A minibinder against thioredoxin

The starting design is an 85-residue minibinder that sits against thioredoxin with its second helix, its fourth and fifth strands, and the loop between those strands.

Target sequence: MDQLELSDFDVDQQLLQLPGISLLIFTSVGCASCRYARQQLPRLGLPVQRLCWIDAEENGGAVERYEVFHLPALFIVRDGEFFGALRAPLTESAIRAALNLGLIREPDELP

Starting design: NARRLTLEEALALLREAAAERPRVSGRREGDIIYFRIERPDGSTEDFEIVFPESDEVAIRSIQSAMPGYIVFLNDDGTMEIAERR

The two are predicted to dock like this:
């Protein structure tokens, strides 16, 4: 499972061209649960091709488009299509269940 | 006791402070939001509001008063109110 750091300058280009499932994750350095997510999510056996991290304080454009209000904020993207927010406790079983439910939705264009 | 303001008073205070590039912190606990404003001159101001609306409405309201800032609510109820970069 790969990890990428994205920004306002490349998030659209990257998410549109990357194949498979990307989990887009907004975080900040001041957010304790975000620090936990950064350490733990890569260690989970998640059925995604990559984790895409984006710092919310440095990337206000993406924050505005994705309407991010709570941190950490997770979103499901597959093959350039948007499957909405992932809202779950940050455990392997809860995230897997939320991914399964999210990926059966009708896809949208990226925000 | 923290000074309890009306919503309009609190938003006006945040709007005034935002022109001075303050450090602002918040914490939501149920229907009450506690604020601390730290100004560059070292002065601090603490107040609270009763805000029974959703987290999203609270965040949008604070952002409207402080347009140069981005507001987030962390899982522990603390609010990050950061200068937009």
């Amino acid at each position: 499972m790969d990890q990428l750091e994205l920004s306002d300058f490349d998030v659209d280009q990257q998410l549109l061209q990357l194949p498979g499932i990307s989990l887009l994750i907004f975080t900040s350095v001041g957010c304790a649960s975000c620090r936990y997510a950064r350490q733990q999510l890569p260690r989970l056996g998640l059925p995604v091709q990559r984790l895409c991290w984006i710092d919310a304080e440095e990337n206000g454009g993406a924050v505005e488009r994705y309407e991010v209000f709570h941190l950490p904020a997770l979103f499901i993207v597959r093959d350039g299509e948007f499957f909405g927010a992932l809202r779950a406790p940050l455990t392997e079983s809860a995230i897997r269940a939320a991914l399964n439910l999210g990926l059966i939705r009708e896809p949208d264009e990226l925000p | 006791n923290a000074r309890r303001l009306t919503l309009e008073e609190a938003l006006a205070l945040l709007r005034e402070a935002a022109a001075e590039r303050p450090r602002v912190s918040g914490r939501r606990e149920g229907d009450i939001i506690y604020f601390r404003i730290e100004r560059p001159d070292g002065s601090t101001e603490d107040f609270e509001i009763v805000f029974p609306e959703s987290d999203e409405v609270a965040i949008r309201s604070i952002q409207s008063a402080m347009p140069g800032y981005i507001v987030f609510l962390n899982d522990d109820g603390t609010m990050e109110i950061a200068e937009r970069r």

On binder strand 4, L73 pairs its backbone with target F69 and L71, while F72 lies against target A56, V63, V68 and L71. Binder helix 2 covers target F69 and H70, and strand 5 runs past target S28 and E57. All structures described here, and all gains, losses and unchanged outcomes, come from computation rather than measurement. Each trial mutates the reference, meaning the best binder design so far.

Trial 1. With F72D, predicted binding is weaker than for the starting design. The variant cannot be placed reliably on the target. Aspartate puts a charge where the ring meets target A56, V63, V68 and L71, probably a poor match for these nonpolar residues.

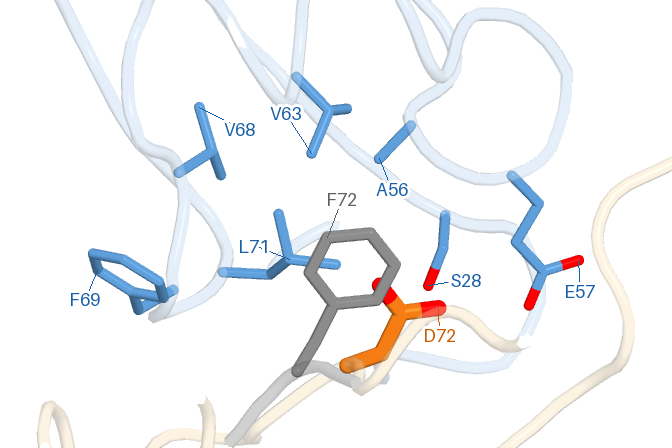
F72D laid onto the starting pose near target A56, V63, V68 and L71, with the old side chain gray, the new one orange and target residues blue. Each close-up shows one of several predicted models, with close polar atoms joined by dashes; the description keeps to bonds found in a majority of the models.

Trial 2. F72M+A82E scores below the reference. Its position on the target is uncertain. Methionine may fill the ring's site less well, and the new glutamate may be repelled by target E57, which binder A82 touches, but the two effects cannot be separated.

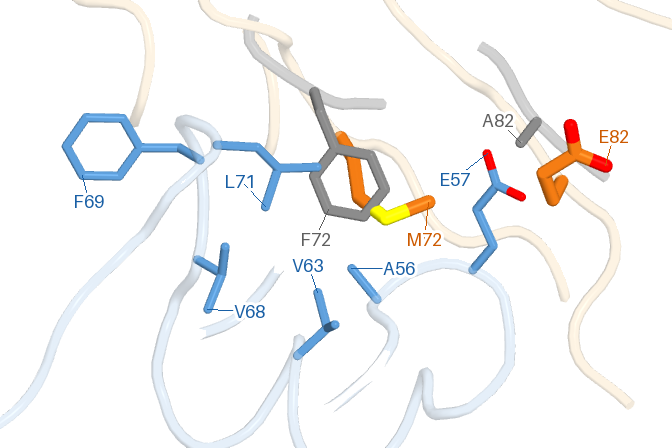
F72M+A82E with target A56, E57, V63, V68, F69 and L71.

Trial 3. D55G+L73E brings a predicted loss. No dependable bound structure emerges. Glycine removes the side chain that hydrogen-bonds to target H70 and may loosen helix 2, while glutamate replaces a leucine resting on the same histidine. Either could be responsible.

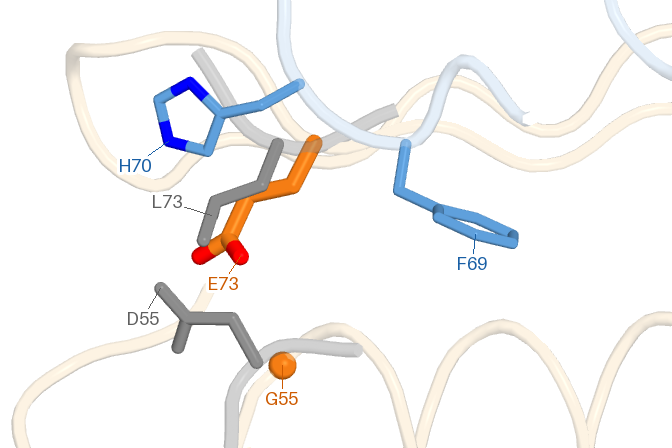
D55G+L73E beside target F69 and H70.

Trial 4. With E80T, computed binding goes up sharply. The strand 5 glutamate hydrogen-bonds to target S28 and the C31 backbone and touches target G30, but it also sits close to the negative charge of target E57. Threonine keeps the S28 bond and lies against E57, and binder F72 gains contact with target F69. Relief of charge repulsion probably outweighs the lost contacts. This variant becomes the reference.

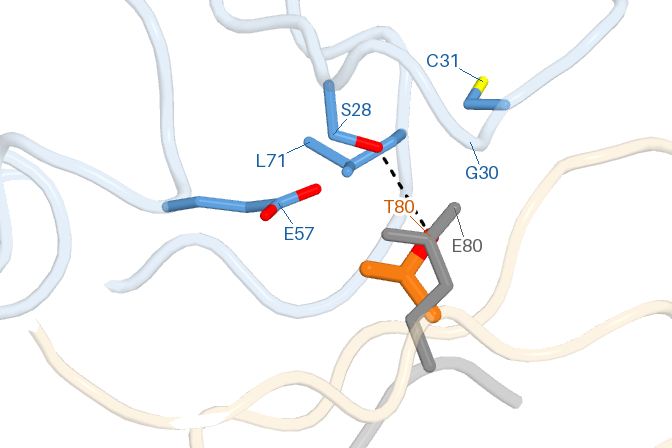
E80T among target S28, G30, C31, E57 and L71.

Trial 5. The modelled interface deteriorates with I70T+L73F. On strand 4, binder residue 70 shifts from target E57 to G60 and V63, while F73 keeps the backbone pairing and the contact with target H70. Binder R60 loses touch with target F69. The larger ring may disturb nearby packing, though neither mutation is tested alone.

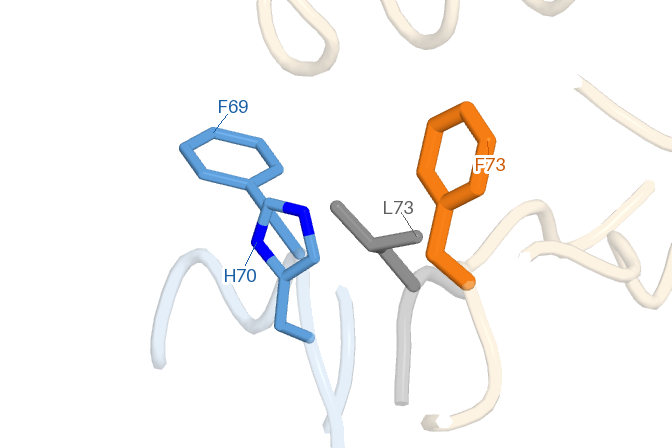
L73F beside target F69 and H70.

Trial 6. L73S+A82R gives weaker predicted binding. Serine keeps the backbone pairing and adds hydrogen bonds to target H70 and the F69 backbone, but leucine's packing on H70 disappears, as does the bond from binder D55 to that histidine. Binder R82 touches target E57 without a salt bridge, and binder D75 gains contact with target P72. The added hydrogen bonds may not repay what is lost around H70.

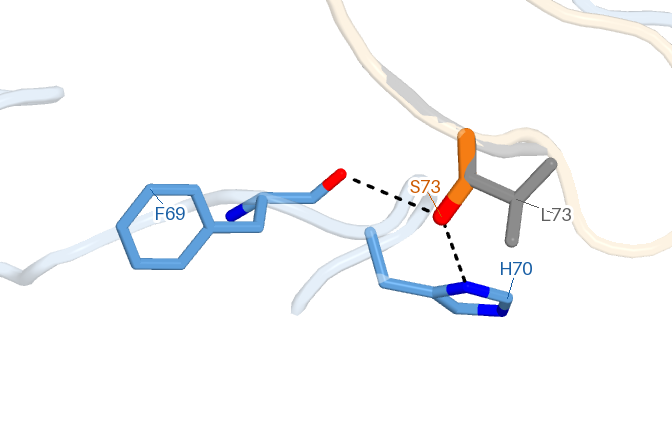
L73S with target F69 and H70.

Trial 7. E56R+A82T leaves computed binding about level. Arginine on helix 2 leans on target F69 as glutamate does, and threonine adds a hydrogen bond to target E57. Both substitutions seem tolerated, unless their effects cancel, and neither is carried forward.

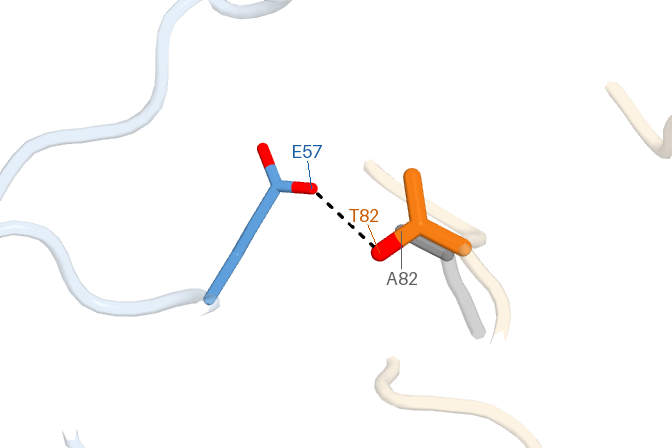
A82T next to target E57.

Trial 8. I70L+D75L brings a predicted gain. Binder residue 70 still touches target E57. In the loop, L75 keeps the backbone hydrogen bond to target L71 and adds packing against target S33. That packing, or the removal of a charge, is a plausible cause, although I70L may contribute. Both mutations join E80T in the reference.

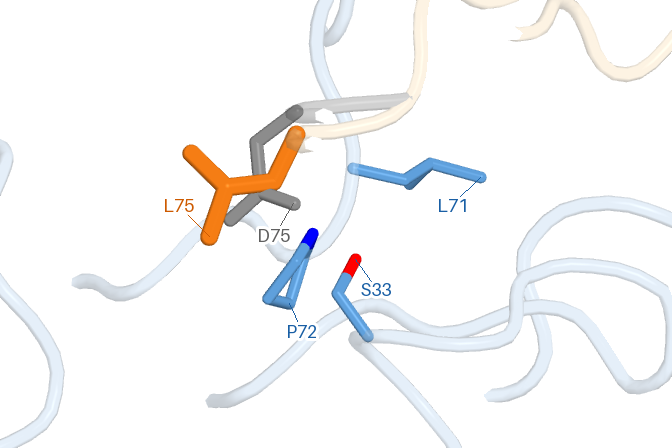
D75L near target S33, L71 and P72.

Trial 9. E56P+N74V scores far below the reference. The new residues still touch target F69 and C31, respectively, but binder L75 comes away from target S33. Proline may strain helix 2, and valine may reshape the loop after strand 4. The contacts alone do not explain so large a drop.

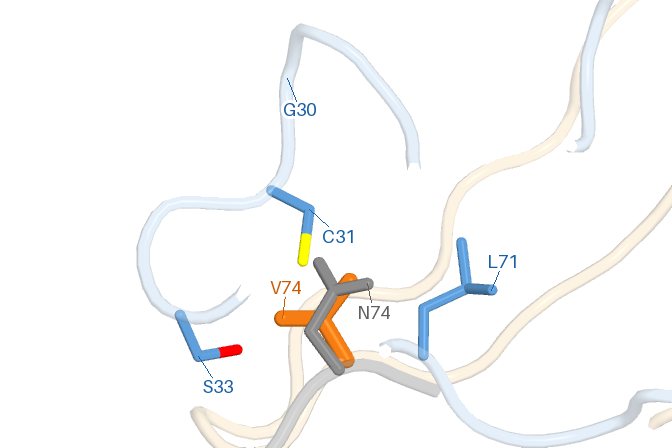
N74V with target G30, C31, S33 and L71.

Trial 10. With F72L+T80R, computed binding goes down steeply. Leucine reaches target A56 and L71 but gives up V63, V68 and F69. Arginine forms a salt bridge with target E57, while binder L70 and A82 both leave that residue, L70 now touching target V63. An underfilled nonpolar patch is a likely cost, and the bulky arginine may add to it despite its complementary charge.

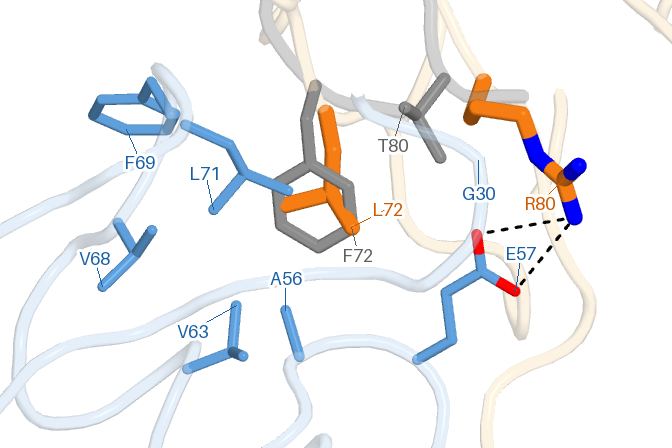
F72L+T80R with target A56, E57, V63, V68, F69 and L71.

Trial 11. F72Y+L75Q produces a large predicted loss. The bound arrangement is too uncertain for new contacts to be read. Both mutations add polarity, one at the target's nonpolar patch and the other where leucine meets target S33, and either may be unfavorable.

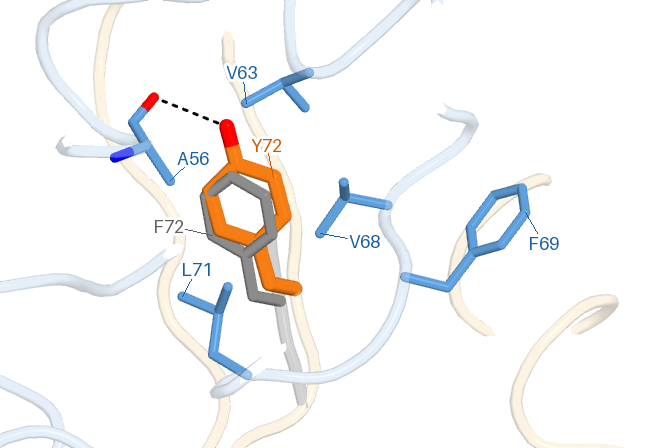
F72Y near target A56, V63, V68, F69 and L71.

Trial 12. The modelled interface improves with F35L+I59M. Binder residue 35, on strand 2, has no lasting target contact before or after. On helix 2, methionine takes over isoleucine's contact with target F69, while binder R60 leaves that ring and binder T80 gains contact with target L71. The flexible methionine may fit better, or L35 may adjust the binder's own packing. Both mutations enter the reference.

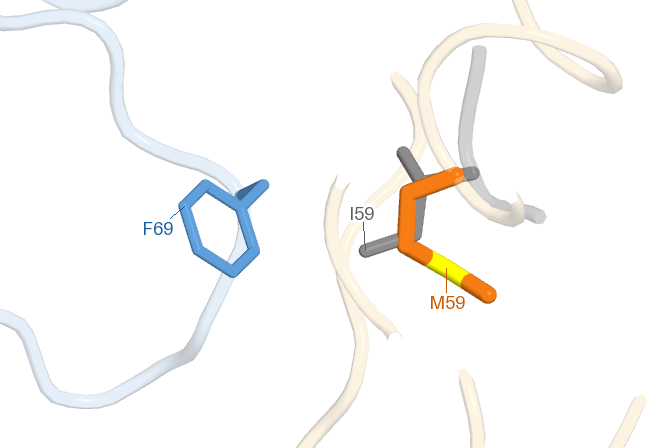
I59M beside target F69.

Trial 13. S61F makes no appreciable difference to predicted binding. Neither serine nor phenylalanine at this helix 2 position touches the target consistently, which probably explains the tolerance. The reference keeps serine.

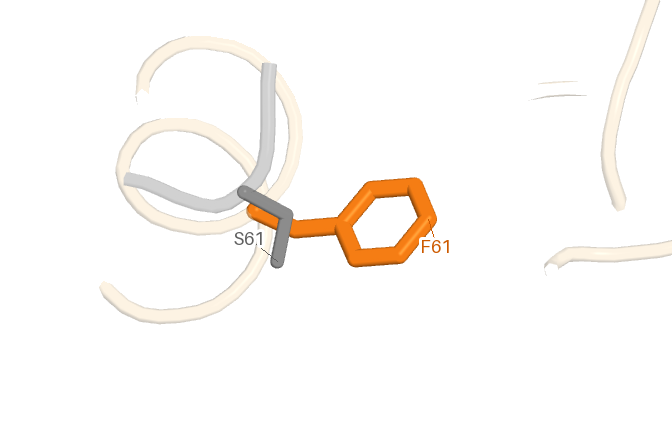
S61F, with no target residue near enough to be drawn.

Trial 14. For F72Y alone, predicted binding is much weaker. Tyrosine retains contact with target A56, V63, V68, F69 and L71 and adds a hydrogen bond to the A56 backbone, so lost contacts are not the explanation. Burying the hydroxyl may cost more than that bond returns, or it may crowd the site. This mutation could also account for much of the loss in trial 11.

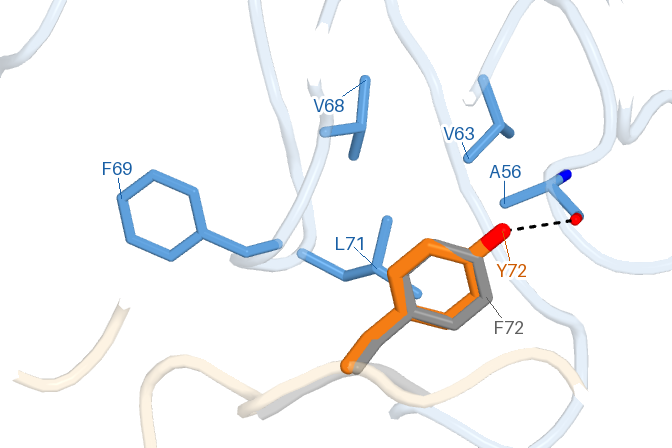
F72Y among target A56, V63, V68, F69 and L71.

Trial 15. L70Y+L75D scores below the reference. Tyrosine keeps contact with target G60 but loses E57. Aspartate retains the backbone bond to target L71 and trades packing on target S33 for contact and a hydrogen bond with target H70. This fits the preference for binder L75 suggested by trial 8, though position 70 changes in both trials.

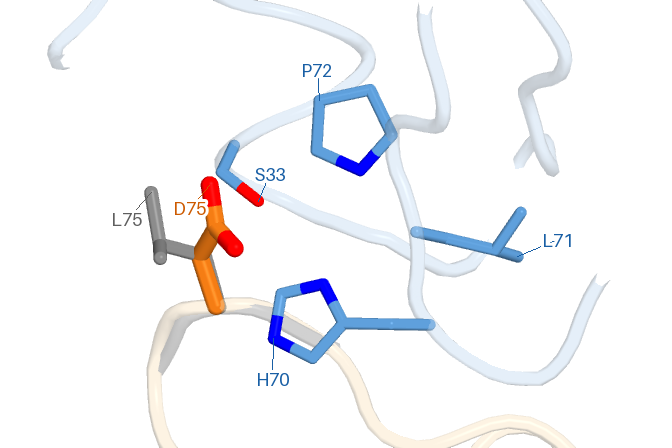
L75D with target S33, H70, L71 and P72.

Trial 16. Computed binding falls a long way with E56M+F72T. The variant has no reliable placement on the target. Small, polar threonine probably cannot cover the patch that phenylalanine spans. Methionine replaces a glutamate lying on target F69, and its share of the loss is unknown.

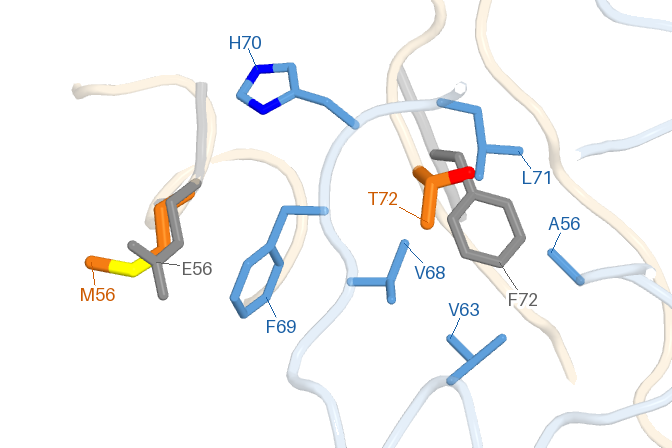
E56M+F72T with target A56, V63, V68, F69, H70 and L71.

The best design overall is the reference from trial 12, F35L+I59M+I70L+D75L+E80T. Its predicted binding is much stronger than that of the start, and its interface is modelled with confidence.

Final design: NARRLTLEEALALLREAAAERPRVSGRREGDIIYLRIERPDGSTEDFEIVFPESDEVAMRSIQSAMPGYLVFLNLDGTMTIAERR

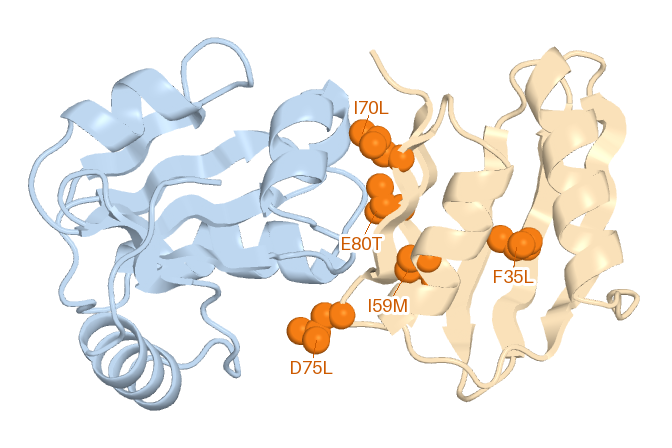
The final complex, with the target pale blue, the binder pale orange and the side chains that differ from the start as orange spheres.

The predictions favor a binder strand that pairs with the backbone of target F69 and L71 and sets a phenylalanine, F72, against target A56, V63, V68, F69 and L71. Every variant that replaces this ring scores lower, even with tyrosine. Near target E57, they favor a small, neutral side chain at binder position 80, where threonine in place of glutamate gives the largest predicted gain.

Around this center, the favored design has nonpolar side chains: binder M59 on target F69, L73 on target H70, L75 on target S33, and L70 on target E57 and G60. The evidence for these comes from paired mutations. Binder N74 touches target C31, binder D55 hydrogen-bonds to target H70, and binder R84 and R85 form salt bridges with target E64 and E58, respectively, though these arginines are untested.

The predictions argue against acidic residues facing target E57 and, less firmly, against polar replacements for binder L73 and L75 or glycine and proline in helix 2. An extra hydrogen bond or salt bridge is a poor guide to predicted gain here, especially when nonpolar packing is given up with it.